The binder covers a loop-rich surface on subunit A of 5-oxoprolinase from Pseudomonadota, where aromatic side chains lie among arginines and a few acidic residues. All structures and binding effects described here are computational predictions, with no experimental measurement behind them.

Target: MRININADIGESFGRFKVGHDEALMPMIGSANVACGMHAGDPGIMVETIRAAIANGVSIGAHPGFNDIWGFGRRQIRMRPLDLEYFVTYQIGALQALARGQGASVTHVKPHGALNNMAHIDEDYAMAIGRGIKTADPELIYVANVGSEMAKAAERLGLKVAYESYVDRVYDDDGRMRSRERPDAVIHDPQQAANQVLRFIEEKAIISSSGKRIPAQIHTFCVHGDEPTAVPVMQAVRSALHAAGIEVVPLPTLLG

Starting binder: GRRRRRLVYKMWLKFPNYTILLQYSVDEDDPNLITITIYVYDNDDDDEDNVRRYEKEVRKDDDDDDFDVFFYAREFLESVVDELEEERRRR

Here is the predicted structure of the unmutated complex.
Amino acid sequence: MRININADIGESFGRFKVGHDEALMPMIGSANVACGMHAGDPGIMVETIRAAIANGVSIGAHPGFNDIWGFGRRQIRMRPLDLEYFVTYQIGALQALARGQGASVTHVKPHGALNNMAHIDEDYAMAIGRGIKTADPELIYVANVGSEMAKAAERLGLKVAYESYVDRVYDDDGRMRSRERPDAVIHDPQQAANQVLRFIEEKAIISSSGKRIPAQIHTFCVHGDEPTAVPVMQAVRSALHAAGIEVVPLPTLLG
Amino acid sequence: GRRRRRLVYKMWLKFPNYTILLQYSVDEDDPNLITITIYVYDNDDDDEDNVRRYEKEVRKDDDDDDFDVFFYAREFLESVVDELEEERRRR
């Protein structure tokens, strides 16, 4: 049994570090590398690429809105064509930097508000997908289970990795609970590990009420910026190991 | 009683020798009254009660469609970081 684990990496900016990149990198299969709009800069991107290579972690683009101080978590309205170009631009920037390090970009996962909007908005989901396809039709579109992004990847003929989250509570509609609620994030390592194993075993998202929402899941994400990210991921990795489940990069899993 | 505030945003940041929690909240009775809160944890200090707390209130005008809380949050955070650097240099 093989699965992917991904994390948002390279999300430092200016004078500040964000997240737990060094500690998380050895525990994931794929890195979503910030492309300089919501976080990161070219220097951080290169350092992150090098760290991913050193740890055998596949490299993907993590495009976000041009909103560094809001960390790309505020909704910004863009025309679909402008969004398409904006996504292509960010992927291309990472592709050029990765090539300079002898590596290639293999997936794309939208960040923050862009991801949340594209989950429910067909035009946004399709614009992202067209941007991905323009950059490289072999790129894997990482898409939340049940999202318009998953449908867009299929319609565009892109490889798709269906995603769920290690550290987020799910509600009965199959959606992650709003971050504005105090109970949206799972901080307890054992609870997070139990969630991941149960989603794999049940082939479903399990909501907080116990409702089973059938789903194919290829990859699980941890939010690296949370202070509990490292112990949560350690517990998840221990549980996967004990269950005989191997963590592999997305290109290995999806070809 | 005391005024109640609704937390809207938080972000953990690391700066050399410090861990910082940046937050903003909105007054429950006045949506134009925003409080930016910065908690600073010294990475060399294991005492959890030894956290520094900085606050700044900002009022959004009703007709200011260009209001951006992060303009004020950035300015406030940079001033706090400058103070921390100054203090560290004196050690």

The binder's first strand runs along the target's F13–H20 loop and reaches its G70, F71 and P227. The binder's helix rests on target F16 and W69, and acidic binder residues pair with target R15 and R74. Each candidate is built from the incumbent, the best design so far, and is compared with it. All changes are in the binder.

Candidate 1 combines L13→F, F70→Y and R74→N. Strand residue L13 packs against target F13 and F16. In the helix, F70 lies on target W69, G70 and R74, and the binder's R74 leans on target W69. The predicted effect is strongly negative, and no reliable pose emerges. Extra bulk and polarity may disturb both aromatic patches.

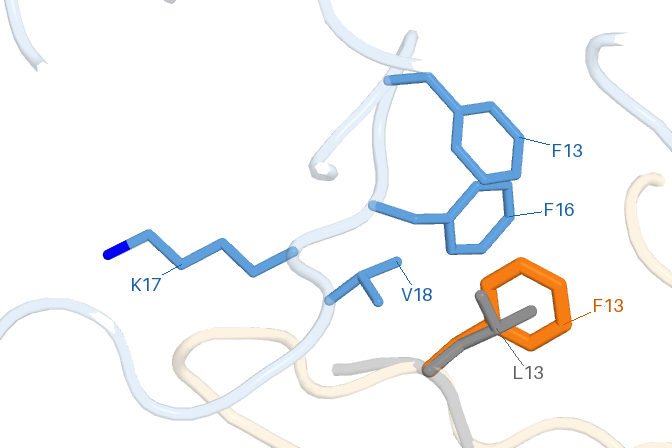
L13→F overlaid on the incumbent's pose near target F13, F16, K17 and V18, with the old side chain gray, the new one orange and the target blue. Each close-up shows one of several predicted models, with close polar atoms joined by dashes; the text counts only contacts that most of the models share.

Candidate 2 makes I20→A, D68→F and D82→E. I20, on the second strand, grazes target F16, while loop residue D68 and helix residue D82 form salt bridges with target R74 and R15, respectively. The calculation strongly disfavors it and leaves its placement uncertain. Phenylalanine cannot replace the charge pairing of D68, which may contribute.

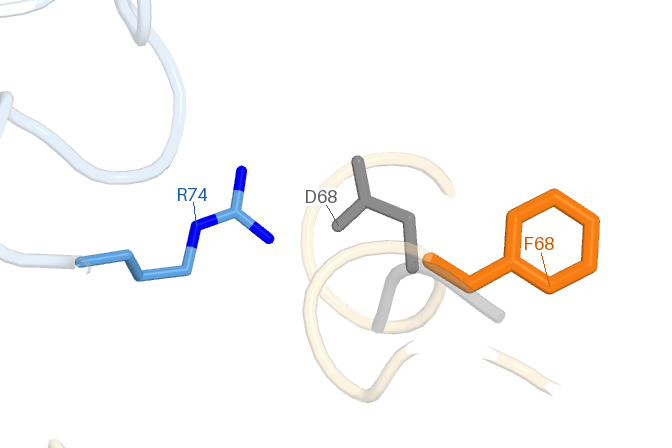
D68→F overlaid on the incumbent's pose beside target R74.

Candidate 3 carries Y9→I, R74→E and E85→S. Strand residue Y9 covers target G70, binder R74 touches target W69, and helix residue E85 pairs with target R15. These changes are expected to hurt badly, and the binder finds no dependable position. Losing a flat ring over glycine, or a charge partner for arginine, could each be costly.

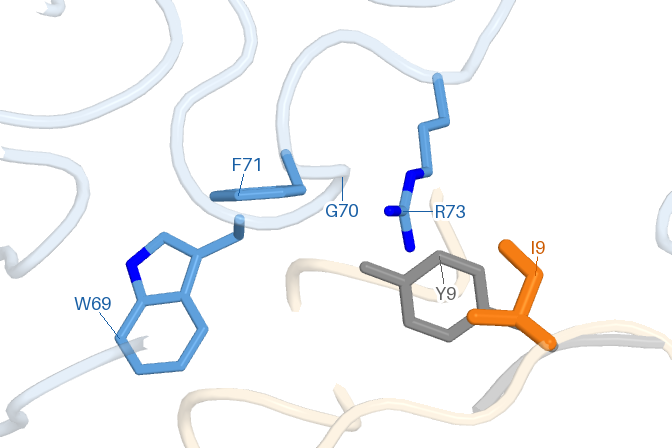
Y9→I overlaid on the incumbent's pose near target W69, G70, F71 and R73.

Candidate 4 joins F70→M, R74→E and E85→L, altering the helix where it meets target W69, G70, R74 and R15. The predicted effect is again large and negative, with no trustworthy pose. Glutamate probably suits a tryptophan face less well than arginine does, though the accompanying changes could be responsible.

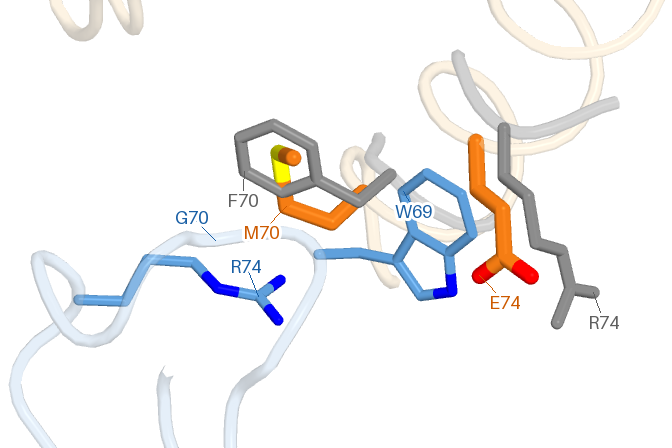
F70→M and R74→E with target W69, G70 and R74.

Candidate 5 pairs K10→E with I20→L. These strand residues only brush target R73 and F16, respectively. It is heavily disfavored by the calculation, which cannot place it with confidence. Such faint original contacts do not explain the result.

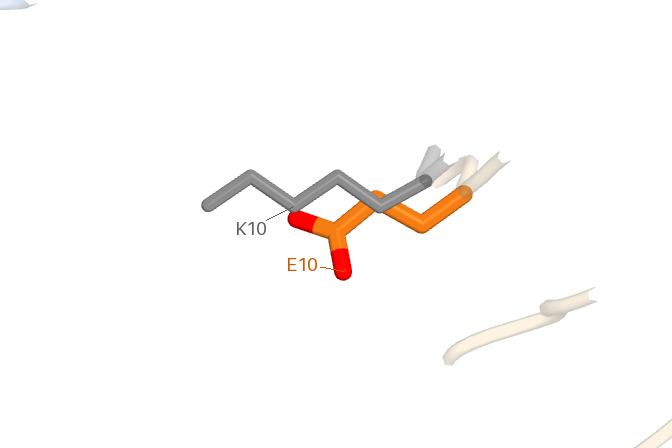
K10→E, with no target residue near enough to draw.

Candidate 6 introduces K14→E, V81→W and D82→K. Strand residue K14 packs on target K17, shares a backbone hydrogen bond with it, and also bonds to target H20 and the G19 backbone. Helix residue V81 touches target R15 and F16, and D82 pairs with that arginine. The predicted effect is sharply negative, and the pose is unresolved. Both charge reversals may undo polar contacts, and tryptophan may crowd the site.

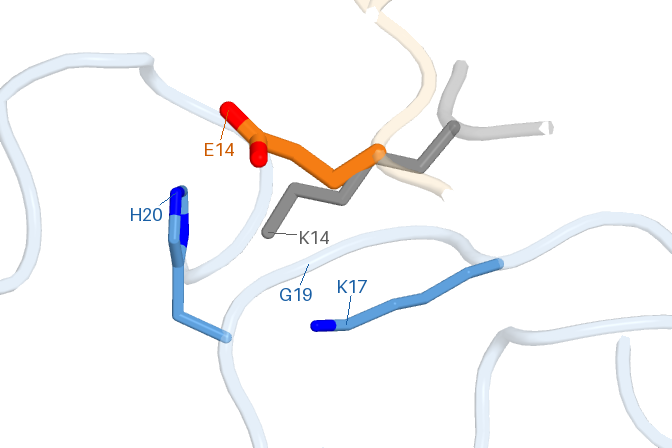
K14→E with target K17, G19 and H20.

Candidate 7 has L13→H, F15→Y and D68→N. On the strand, L13 contacts target F13 and F16, and F15 contacts target R15 and F16; D68 pairs with target R74. The set is expected to hurt greatly and yields no credible pose. It plausibly makes a hydrophobic contact too polar while neutralizing a salt bridge.

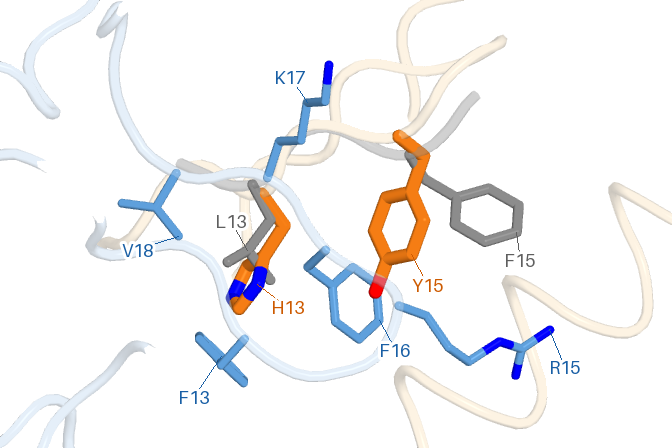
L13→H and F15→Y overlaid on the incumbent's pose near target F13, R15, F16, K17 and V18.

Candidate 8 brings M11→Y, L77→M and E78→D. Strand residue M11 nestles against target F13, V18 and F71. In the helix, L77 meets target F16 and W69, and E78 pairs with target R15. The calculation disfavors it by a wide margin, without settling on a pose. Tyrosine may be too bulky here, or aspartate too short.

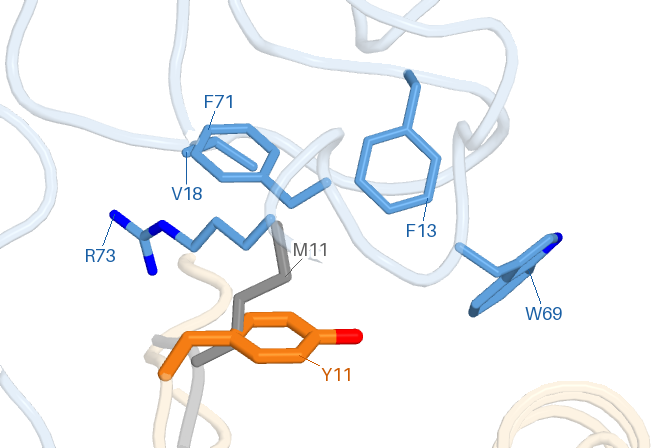
M11→Y overlaid on the incumbent's pose near target F13, V18, W69, F71 and R73.

Candidate 9 makes K14→R, L33→D and V81→A. K14 grips target K17, G19 and H20, V81 touches target R15 and F16, and third-strand L33 has no lasting target contact. The predicted effect is positive, and this becomes the incumbent. R14 keeps the bonds to the target backbone and packs on H20 instead of hydrogen-bonding to it. A81 touches only target F16, and D33 stays off the interface. Binder Y9 gains a hydrogen bond to the target G70 backbone, while E78 adds a backbone-mediated bond with target R15 and packing on F16. Retaining a cation at 14 and reducing bulk at 81 may let the binder settle closer.

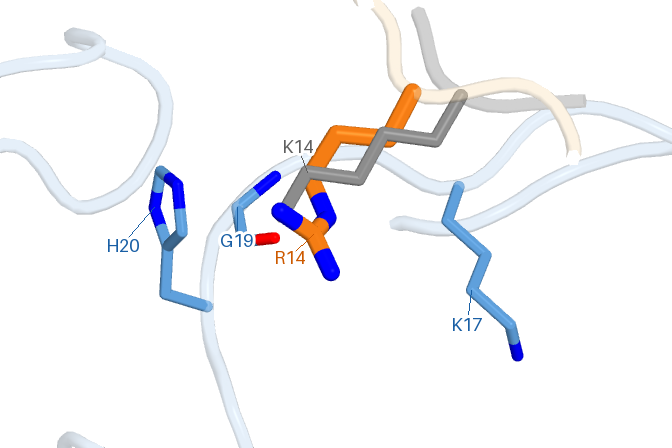
K14→R with target K17, G19 and H20.

Candidate 10 combines M11→Q, P16→E and S25→A. M11 now packs on target F13 and F71, loop residue P16 skims target R15, and second-strand S25 makes no steady contact. The calculation favors it, so all three changes carry forward. Q11 retains only target F71, neither E16 nor A25 holds a contact, and binder L13 loses its packing on target F16. These thinner contacts do not account for the gain.

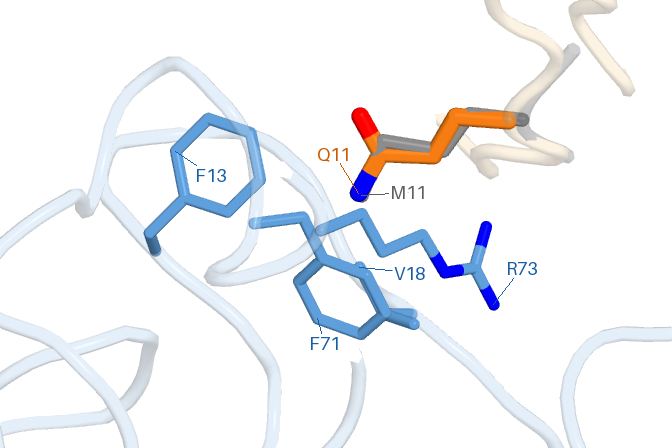
M11→Q with target F13, V18, F71 and R73.

Candidate 11 pairs Y9→F with N17→G. Y9 at this stage rests on target G70 and R73, while loop residue N17 has no stable contact. The pair is expected to help and is adopted. F9 keeps the same packing, suggesting that the ring matters more than the hydroxyl. G17 remains off the interface but might ease the loop's turn.

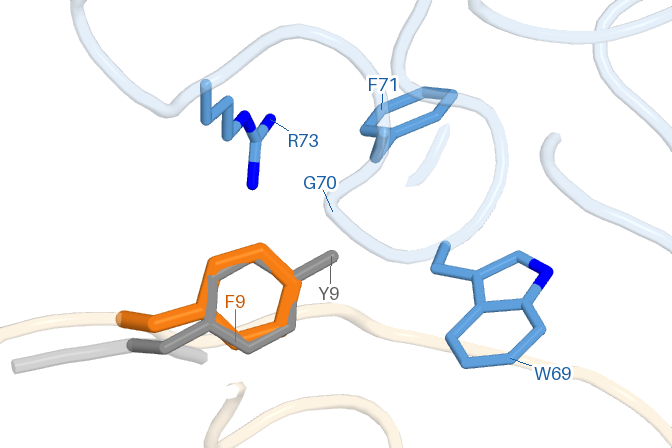
Y9→F with target W69, G70, F71 and R73.

Candidate 12 carries R6→L, F15→T and F70→Y. Strand residue R6 forms a salt bridge with target E180, F15 packs on target R15 and F16, and F70 covers target W69, G70 and R74. The predicted effect is negative, so the incumbent stays. L6 loses its contact and T15 keeps only target F16, whereas Y70 retains all its partners. Binder A81 picks up target R15, but F9 leaves target R73, W12 loses a hydrogen bond to target E226, and E78 loses its backbone-mediated bond with target R15. The missing charge pair and smaller side chain at 15 are plausible causes.

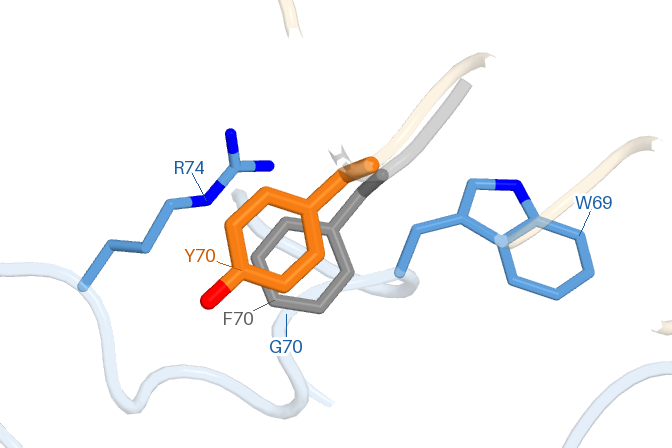
F70→Y with target W69, G70 and R74.

Candidate 13 makes L7→F, F70→L and E78→M. Strand residue L7 grazes target E180, F70 sits on target W69, G70 and R74, and E78 bonds to target R15 and packs on F16. It is disfavored by the calculation and set aside. F7 still only grazes, L70 misses target G70, and binder F9 slips off target R73. M78 packs on target R15 and F16 without polar bonds, probably a poor trade for the salt bridge.

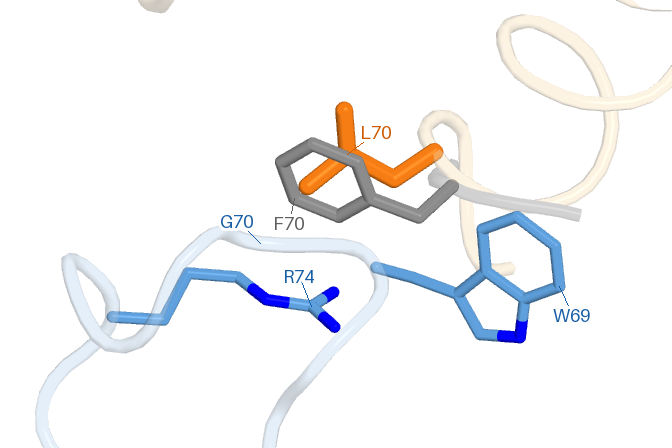
F70→L with target W69, G70 and R74.

Candidate 14 introduces V8→K on the first strand, K56→L on the fourth and A73→V in the helix. None of the old residues touches the target consistently. The changes are expected to help, making this the incumbent. K8 forms a salt bridge with target E180, while L56 and V73 stay off the interface. Binder K10 now pairs with target E226, Q11 hydrogen-bonds to target R73, and E78 shifts its packing from target F16 to W69. Better charge matching is a likely reason, although effects within the binder's fold cannot be excluded.

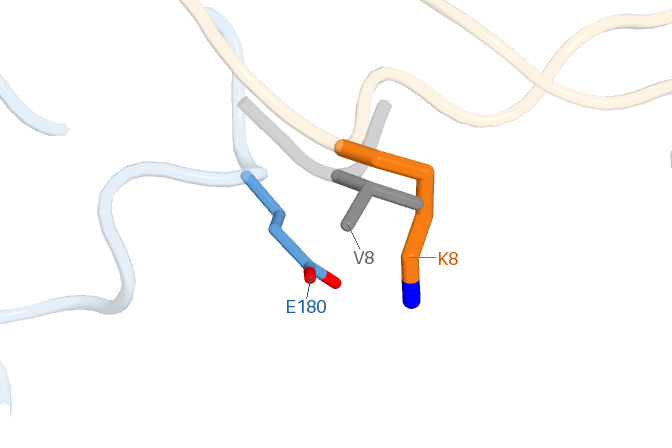
V8→K with target E180.

Candidate 15 joins K10→Q, R74→V and E78→W. K10 pairs with target E226 and has a backbone-mediated bond with target R73. Binder R74 and E78 both touch target W69, and E78 also bonds to target R15. The predicted effect is strongly negative, and the incumbent stands. Q10 keeps only the bond with target R73, V74 still touches W69, and W78 packs on target R15, F16 and W69. Binder R6 and F9 add packing on target E180 and R74, respectively, but the salt bridges from K8 and D68 disappear along with those at 10 and 78. Added packing apparently cannot make up for the lost charge pairs.

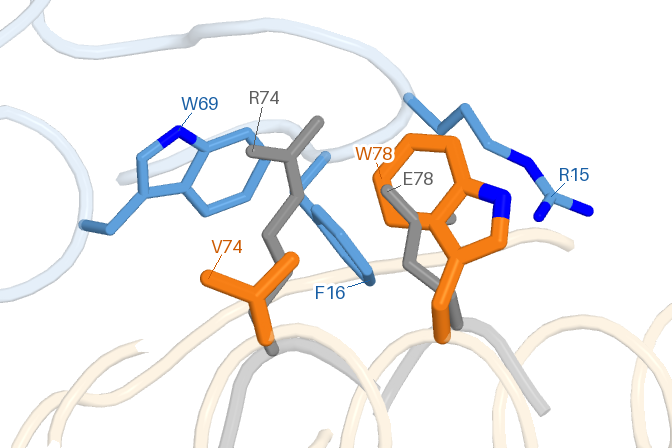
E78→W and R74→V with target R15, F16 and W69.

The best design overall is candidate 14, which also inherits the changes of candidates 9, 10 and 11. The calculation favors it greatly over the start and models its interface with confidence.

Final binder: GRRRRRLKFKQWLRFEGYTILLQYAVDEDDPNDITITIYVYDNDDDDEDNVRRYELEVRKDDDDDDFDVFFYVREFLESVADELEEERRRR

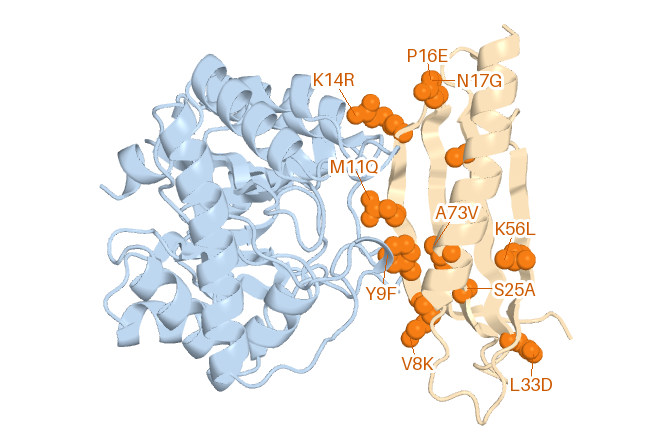
The final complex, with the target pale blue, the binder pale orange and side chains that differ from the start as orange spheres.

For this target, the predictions favor a hydrophobic core with matched charges around it. Binder F9 and F70 present flat rings to target G70, while L13, F15, L77 and a small A81 gather around target F16. Binder W12 covers target D225–P227, R74 rests on target W69, Q11 meets target F71 and R73, and R14 holds the target backbone at K17 and G19. Acids belong at binder 78, 82 and 85, facing target R15, and at 68, facing target R74. Cations suit binder 6 and 8, near target E180, and 10, near E226. The predictions argue against removing or reversing these charges, enlarging 11 or 81 to an aromatic, or replacing L13, F15 or F70. Every change was tested alongside others, so these preferences for single positions remain inferences.